User: The target is the molybdopterin synthase sulfur carrier subunit from Haladaptataceae.

Target sequence: MDKPTFDGGAHFRHVPVGDDMRLTVYGPLRSATGEKTVSMAFDGGTVEDALAAFVERYPRAETQLFDDDGSLRTSARISVNGERVEVDDACPADAEVTVFPAVQGGRTDGQGRPTDG

Starting nanobody sequence: EVQLVESGGGLVKPGGSLRLSCAASGFTFSKYIMAWFRQAPGKEREFVSAIGRFGATAYADSVKGRFTISRDNAKNSLYLQMNSLRAEDTAVYYCAAGTRPRLFYFRESNVDYWGQGTLVTVSS

The two are predicted to dock like this:
């Protein structure tokens, strides 16, 4: 018997097949999905619901999008049908969603606010 | 008030089948991960299966290939189809509802609400 974390839990391993919502992912998120554009089942809701569906399907994306407390990382950017959105905004079932993960460190231009100080 | 009411338990012979149902009320069913746990006499309660908000599933190794979890969000209902039942499947089966775990590793500490349980007895 496998007792990995040893508290009697399990990882989710099977997901439903579907192609209603299309997501285009950037940066390290492509490692989580294995491809730039994926399609998945979604019945509509908020952007938060769409991202929850996404990480349920691709669990390795969770740490790139969400902080430890479950909130979306502040530097992540989401677009739905070409428009920048926030987590409470509507997301239709057949949305074209673009997901940019949090921007990695690299060089910042003065801690994020260079021109005004 | 939150309620989780299991049904479908009973006595069945080894190799038989049984379908459990759980009717949920008092919360937004589609926002919760739903799960089945079981407790055999004299043993600690153990995870059986879980299903995410969007249909991803998880199974304990001891039930993989024999049990199938499903949910119907329109009916606020959770199901467990149990096939090829064995004596060691004898237990009280509990419906459970919880929130999203870290890294989608679902376990008993993720459970917010429990049902009362339904008894399944697998005996010759």
């Amino acid at each position: 018997m496998d007792k990995p974390t040893f508290d009697g839990g399990a990882h989710f391993r099977h997901v439903p097949v579907g192609d209603d919502m299309r997501l285009t992912v950037y940066g390290p998120l492509r490692s989580a999905t294995g491809e730039k554009t994926v399609s998945m089942a979604f019945d509509g809701g908020t952007v938060e619901d769409a991202l929850a569906a996404f990480v349920e399907r691709y669990p390795r994306a969770e740490t790139q999008l969400f902080d430890d407390d479950g909130s979306l990382r502040t530097s992540a950017r989401i677009s739905v049908n070409g428009e920048r959105v926030e987590v409470d905004d509507a997301c239709p079932a057949d949305a074209e969603v673009t997901v940019f993960p949090a921007v990695q460190g690299g060089r910042t231009d003065g801690q994020g606010r260079p021109t005004d100080g | 008030e939150v309620q989780l009411v299991e049904s479908g338990g009973g006595l069945v012979k080894p190799g038989g089948s049984l379908r459990l149902s759980c009717a949920a009320s008092g919360f937004t069913f589609s926002k919760y991960i739903m799960a089945w746990f079981r407790q055999a006499p004299g043993k600690e309660r153990e995870f059986v299966s879980a299903i995410g908000r969007f249909g991803a599933t998880a199974y304990a190794d001891s039930v993989k290939g024999r049990f199938t979890i499903s949910r119907d969000n329109a009916k606020n209902s959770l199901y467990l189809q149990m096939n090829s039942l064995r004596a060691e499947d004898t237990a009280v089966y509990y419906c459970a509802a919880g929130t999203r775990p870290r890294l989608f590793y679902f376990r008993e500490s993720n459970v917010d609400y429990w049902g009362q349980g339904t008894l399944v007895t697998v005996s010759s």

Every structure and binding outcome here comes from computation rather than experiment.

What happens with glycine in place of the binder's Ala56, serine in place of Arg102 and glycine in place of Tyr105?

Reply: On the target, Ala56 touches Phe12, Val15 and Glu56, Arg102 pairs with Asp68, and Tyr105 lies along Asp7 and Gly9 to His11. Predicted binding is much weaker. No reliable pose emerges, perhaps because too much contact surface goes at once.

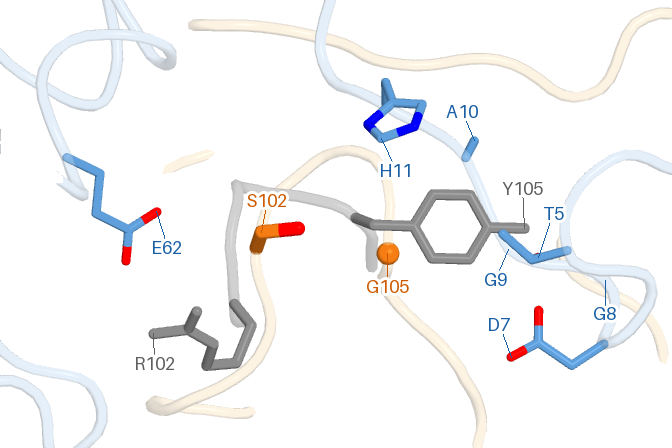
Binder Gly105 and Ser102 near target Asp7, His11 and Glu62, with old side chains gray, new ones orange and target residues blue. The close-ups each come from a single predicted structure, whose polar contacts are dashed; the text goes by what most predictions agree on, which may be fewer bonds.

User: What about threonine in place of Arg53, and phenylalanine in place of both Leu103 and Tyr105?

Reply: Arg53 forms salt bridges with target Glu48 and Asp49, Leu103's backbone hydrogen-bonds to target Glu62, and Tyr105 to target Asp7. This candidate has far weaker predicted binding. It cannot be placed with confidence, possibly for want of the charge and hydroxyl.

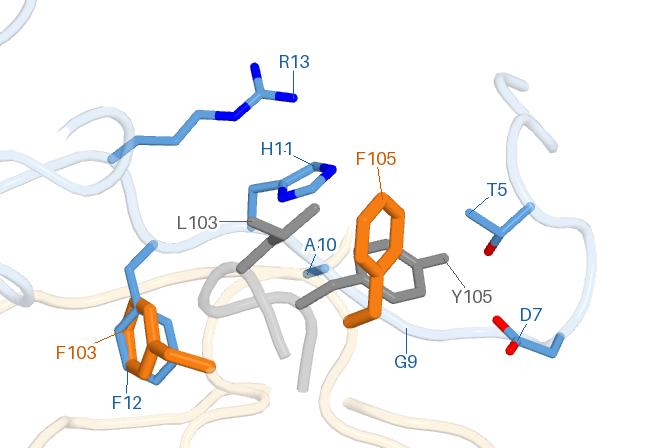
Binder Phe103 and Phe105, with target Asp7, His11 and Phe12.

User: And glutamate in place of Arg100, threonine in place of Arg102 and glycine in place of Tyr105?

Reply: The arginines pair with target Glu62 and Asp68, and the tyrosine bonds to target Asp7. Predicted binding is again much weaker, with no dependable pose. Trading two positive charges for a negative one probably suits this acidic surface poorly.

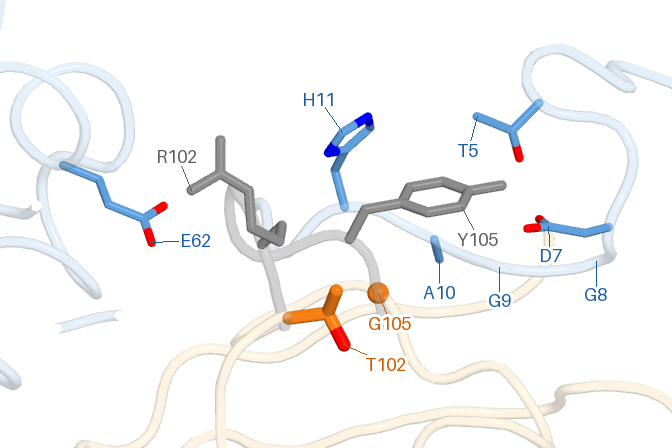
Binder Thr102 and Gly105, with target Asp7, His11 and Glu62.

User: How about glycine in place of Ala56, leucine in place of Ala58 and serine in place of Tyr105?

Reply: Both alanines touch target Phe12, and Tyr105 covers the stretch just before it. Predicted binding is much stronger, making this the running best. The pose shifts: Gly56 keeps its backbone bond to target Glu56, Leu58 has no lasting contact, and the backbones of Ser105 and Phe104 bond to target Glu62. Binder Lys31, Ile33 and Phe47 lose contacts. The new seating around Glu62 may explain the gain, though no single mutation can be credited.

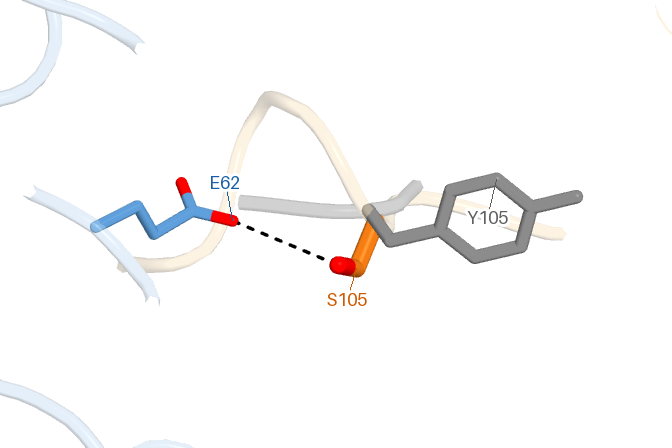
Serine in place of binder Tyr105, beside target Glu62.

User: From there, what of proline in place of Gly52, asparagine in place of Arg102 and serine in place of Phe104?

Reply: On the target, Gly52 grazes Glu56, Arg102 rests against Glu62, Phe66, Asp68 and Gly70, and Phe104 against Glu56, Pro59 and Glu62. The result is far weaker predicted binding. The pose is uncertain; lost packing or a loop strained by proline could be responsible.

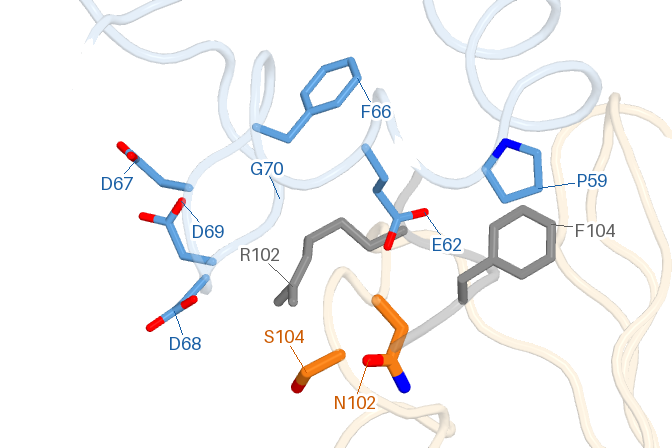
Binder Asn102 and Ser104, with target Pro59, Glu62, Phe66 and Asp68.

User: What about alanine in place of Gly56, arginine in place of Thr99 and glycine in place of Ser105?

Reply: The backbones of Gly56 and Ser105 bond to target Glu56 and Glu62 respectively, while Thr99 has no regular partner. Predicted binding is stronger, and this becomes the running best. Arg99 forms a salt bridge with target Glu48, Ala56 adds packing against target Glu56, and Gly105 holds no stable contact. Binder Lys31 also regains its bridge to target Asp49. Better charge pairing plausibly helps, although the mutations are not tested separately.

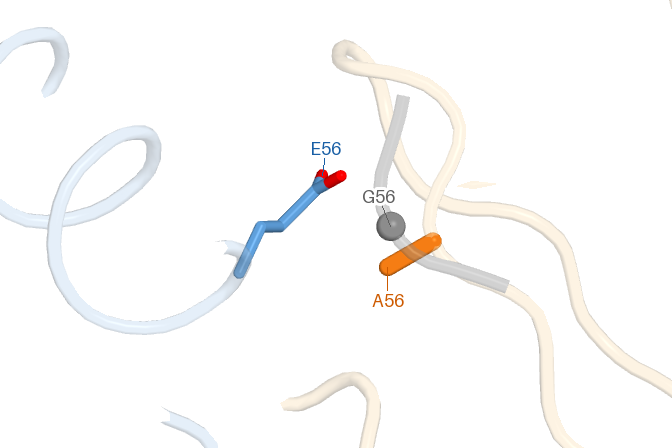
Alanine in place of binder Gly56, beside target Glu56.

User: On that design, how do histidine in place of Phe54, tyrosine in place of Phe104 and histidine in place of Gly105 fare?

Reply: Phe54 covers target Ala52, Ala53 and Glu56, and Phe104 covers target Pro59 and Glu62. Predicted binding comes out much weaker. His54 disengages, Tyr104 moves to target Val55 and Glu56, His105 bonds to target Glu62, and the Arg99 bridge breaks. More polar rings may fit these small nonpolar patches less well.

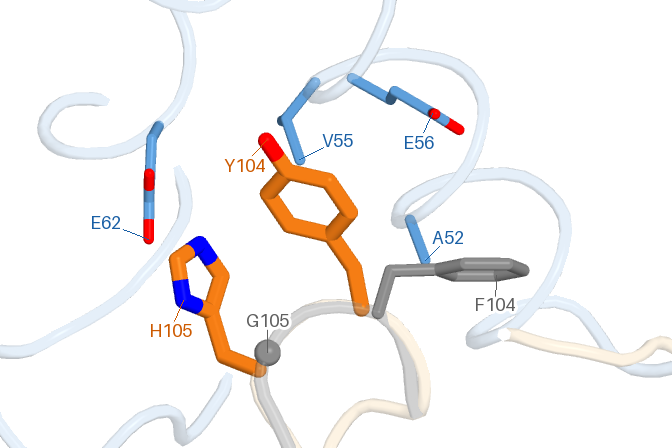
Binder Tyr104 and His105, with target Val55, Glu56 and Glu62.

User: And glycine in place of both Ala56 and Arg102, with leucine in place of Phe104?

Reply: On the target, Ala56 touches Glu56, Arg102 bridges Glu62 and Asp68, and Phe104 meets Pro59 and Glu62. Predicted binding is weaker. Gly102 forfeits both bridges, but Leu104 keeps the Pro59 contact and backbone bond, and binder Arg100 takes over pairing with Glu62, which may limit the loss.

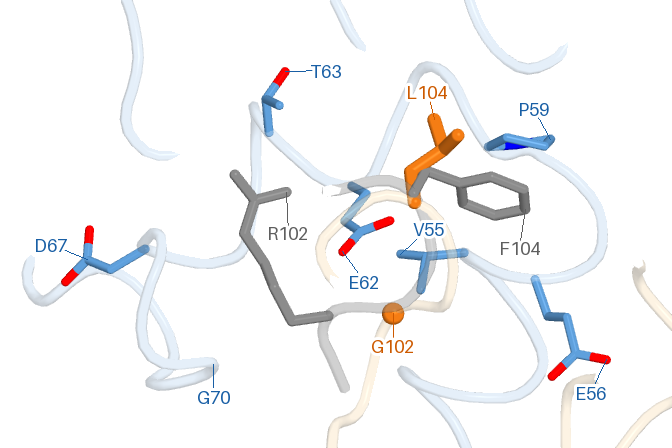
Binder Gly102 and Leu104, with target Val55, Pro59 and Glu62.

User: What about leucine in place of Phe54, tyrosine in place of Arg102 and serine in place of Arg107?

Reply: Phe54 sits on the target helix at Ala52 and Ala53, and both arginines pair with target Asp68. Here predicted binding is far weaker. No trustworthy pose results, perhaps because Asp68 loses both positive partners.

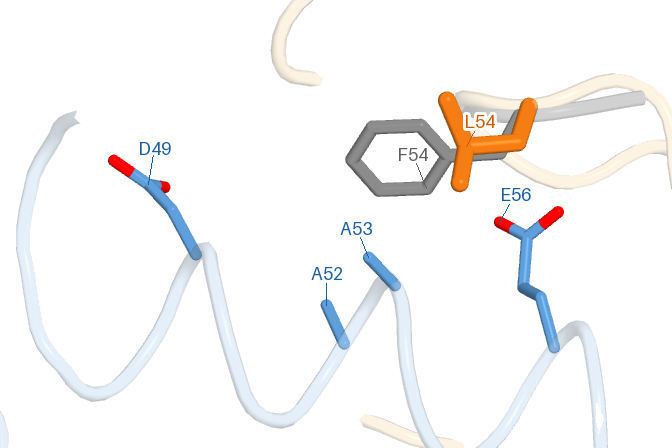
Leucine in place of binder Phe54, near target Ala52, Ala53 and Glu56.

User: How about isoleucine in place of Ala56, glutamate in place of Leu58 and glycine in place of Phe104?

Reply: Ala56 touches target Glu56, Leu58 has no consistent partner, and Phe104 lies on target Pro59 and Glu62. Much weaker predicted binding follows. In a shifted pose, Ile56 also reaches target Arg57, but neither Glu58 nor Gly104 holds a contact. Removing the ring may unseat the loop.

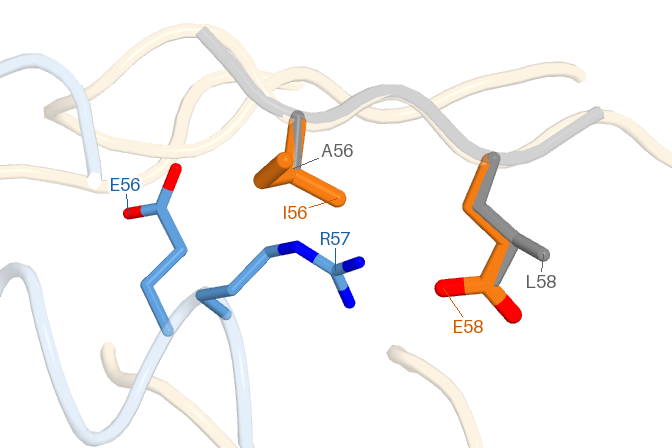
Binder Ile56 and Glu58, with target Glu56 and Arg57.

User: And isoleucine in place of Ala56, serine in place of Arg102 and glycine in place of Phe104?

Reply: The old residues span target Glu56, Pro59, Glu62 and Asp68. Predicted binding is much weaker here too. Ile56 keeps alanine's contacts and Ser102 hydrogen-bonds to target Glu62, which Gly104 only brushes. The pose shifts and binder Arg99, Arg100 and Pro101 lose contacts, suggesting that this loop's residues position one another.

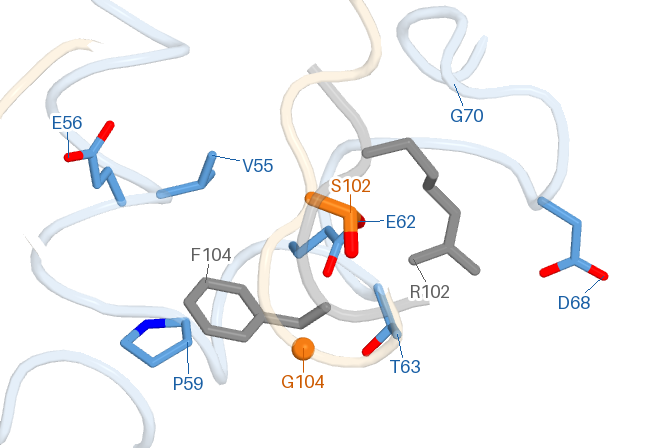
Binder Ser102 and Gly104, with target Pro59, Glu62 and Asp68.

User: What of glutamine in place of Gly52, lysine in place of Arg53 and isoleucine in place of Pro101?

Reply: On the target, Gly52 skims Glu56, Arg53 pairs with Asp49, and Pro101 nestles among Glu48, Ala52 and Phe66. The prediction is for far weaker binding, with no convincing pose. Lysine preserves the charge, so altered loop shape is a likelier cause.

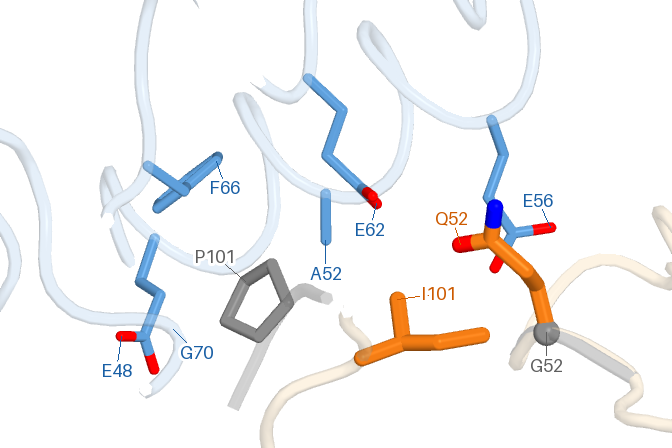
Binder Gln52 and Ile101, with target Glu48, Ala52, Glu56 and Phe66.

User: What happens with glycine in place of each of Ala56, Arg100 and Phe104?

Reply: On the target, Ala56 meets Glu56, Arg100 touches Gly70 and bonds to Ser71, and Phe104 covers Pro59 and Glu62. Predicted binding becomes much weaker. Gly56 keeps its backbone bond, the other glycines make little contact, and the shifted pose breaks the bridges from binder Lys31 and Arg99. Lost packing and added flexibility may both contribute.

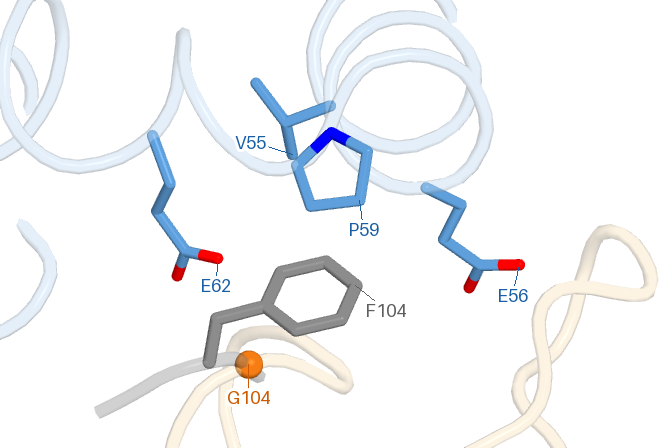
Glycine in place of binder Phe104, near target Pro59 and Glu62.

User: And arginine in place of Gly52, methionine in place of Phe54 and tyrosine in place of Arg102?

Reply: Gly52 and Phe54 sit by target Glu56, while Arg102 bridges target Glu62 and Asp68. This gives far weaker predicted binding and no settled pose. Crowding at position 52 or the lost bridges could explain it.

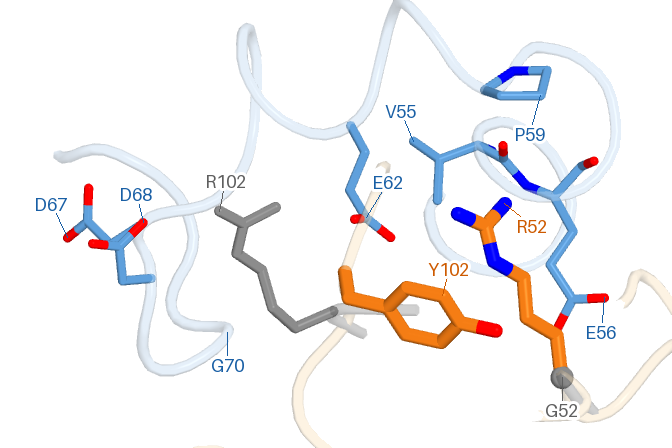
Binder Arg52 and Tyr102, with target Glu56, Glu62 and Asp68.

User: How about glycine in place of both Arg100 and Arg102, with alanine in place of Phe104?

Reply: The arginines reach target Glu62, Asp68, Gly70 and Ser71, and Phe104 rests on target Pro59. Predicted binding is much weaker. The binder sits differently, with Ala104 at target Gly45 and Asp49 and the glycines hardly engaged, probably because the loop's anchoring side chains are gone.

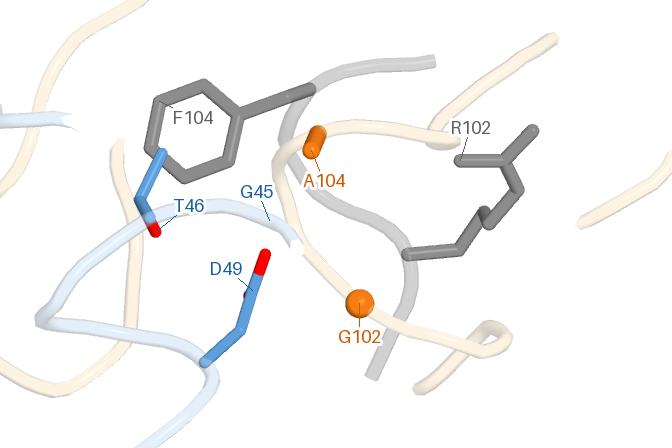
Binder Gly102 and Ala104, with target Gly45, Thr46 and Asp49.

User: Which candidate is best overall?

Reply: The sixth, whose predicted binding is much stronger than the start's and whose interface is modelled with confidence. It carries leucine in place of Ala58, arginine in place of Thr99 and glycine in place of Tyr105.

Final sequence: EVQLVESGGGLVKPGGSLRLSCAASGFTFSKYIMAWFRQAPGKEREFVSAIGRFGATLYADSVKGRFTISRDNAKNSLYLQMNSLRAEDTAVYYCAAGRRPRLFGFRESNVDYWGQGTLVTVSS

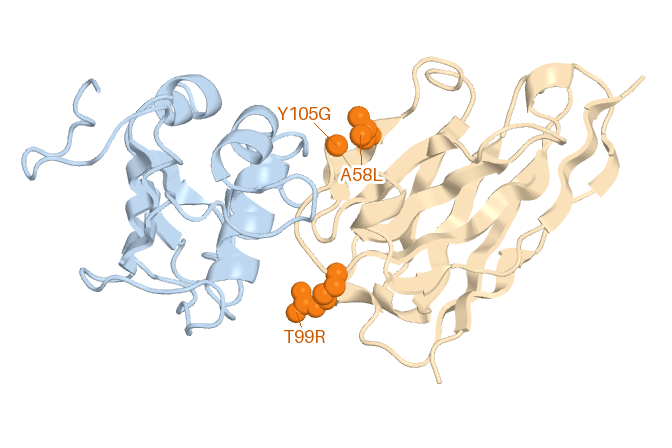
The whole final complex, target pale blue and binder pale orange, with side chains that differ from the start as orange spheres.

User: What does this target want from a binder?

Reply: The predictions favor positive side chains facing its acidic residues: binder Lys31 and Arg53 at target Asp49, Arg99 at target Glu48, Arg102 between target Glu62 and Asp68, and Arg107 at that same aspartate. They also favor nonpolar packing from binder Phe54 and Pro101 around target Ala52, and from Phe104 on target Pro59, where leucine appears the least costly substitute. Backbone hydrogen bonds tie binder residues 53 to 56 to target Glu56, and 103 and 104 to target Glu62.

Small residues at binder positions 52, 56 and 105 appear to suit this pose. The predictions disfavor removing the loop arginines or making Phe104 small or polar, though every candidate combines mutations, so each position's role remains an inference.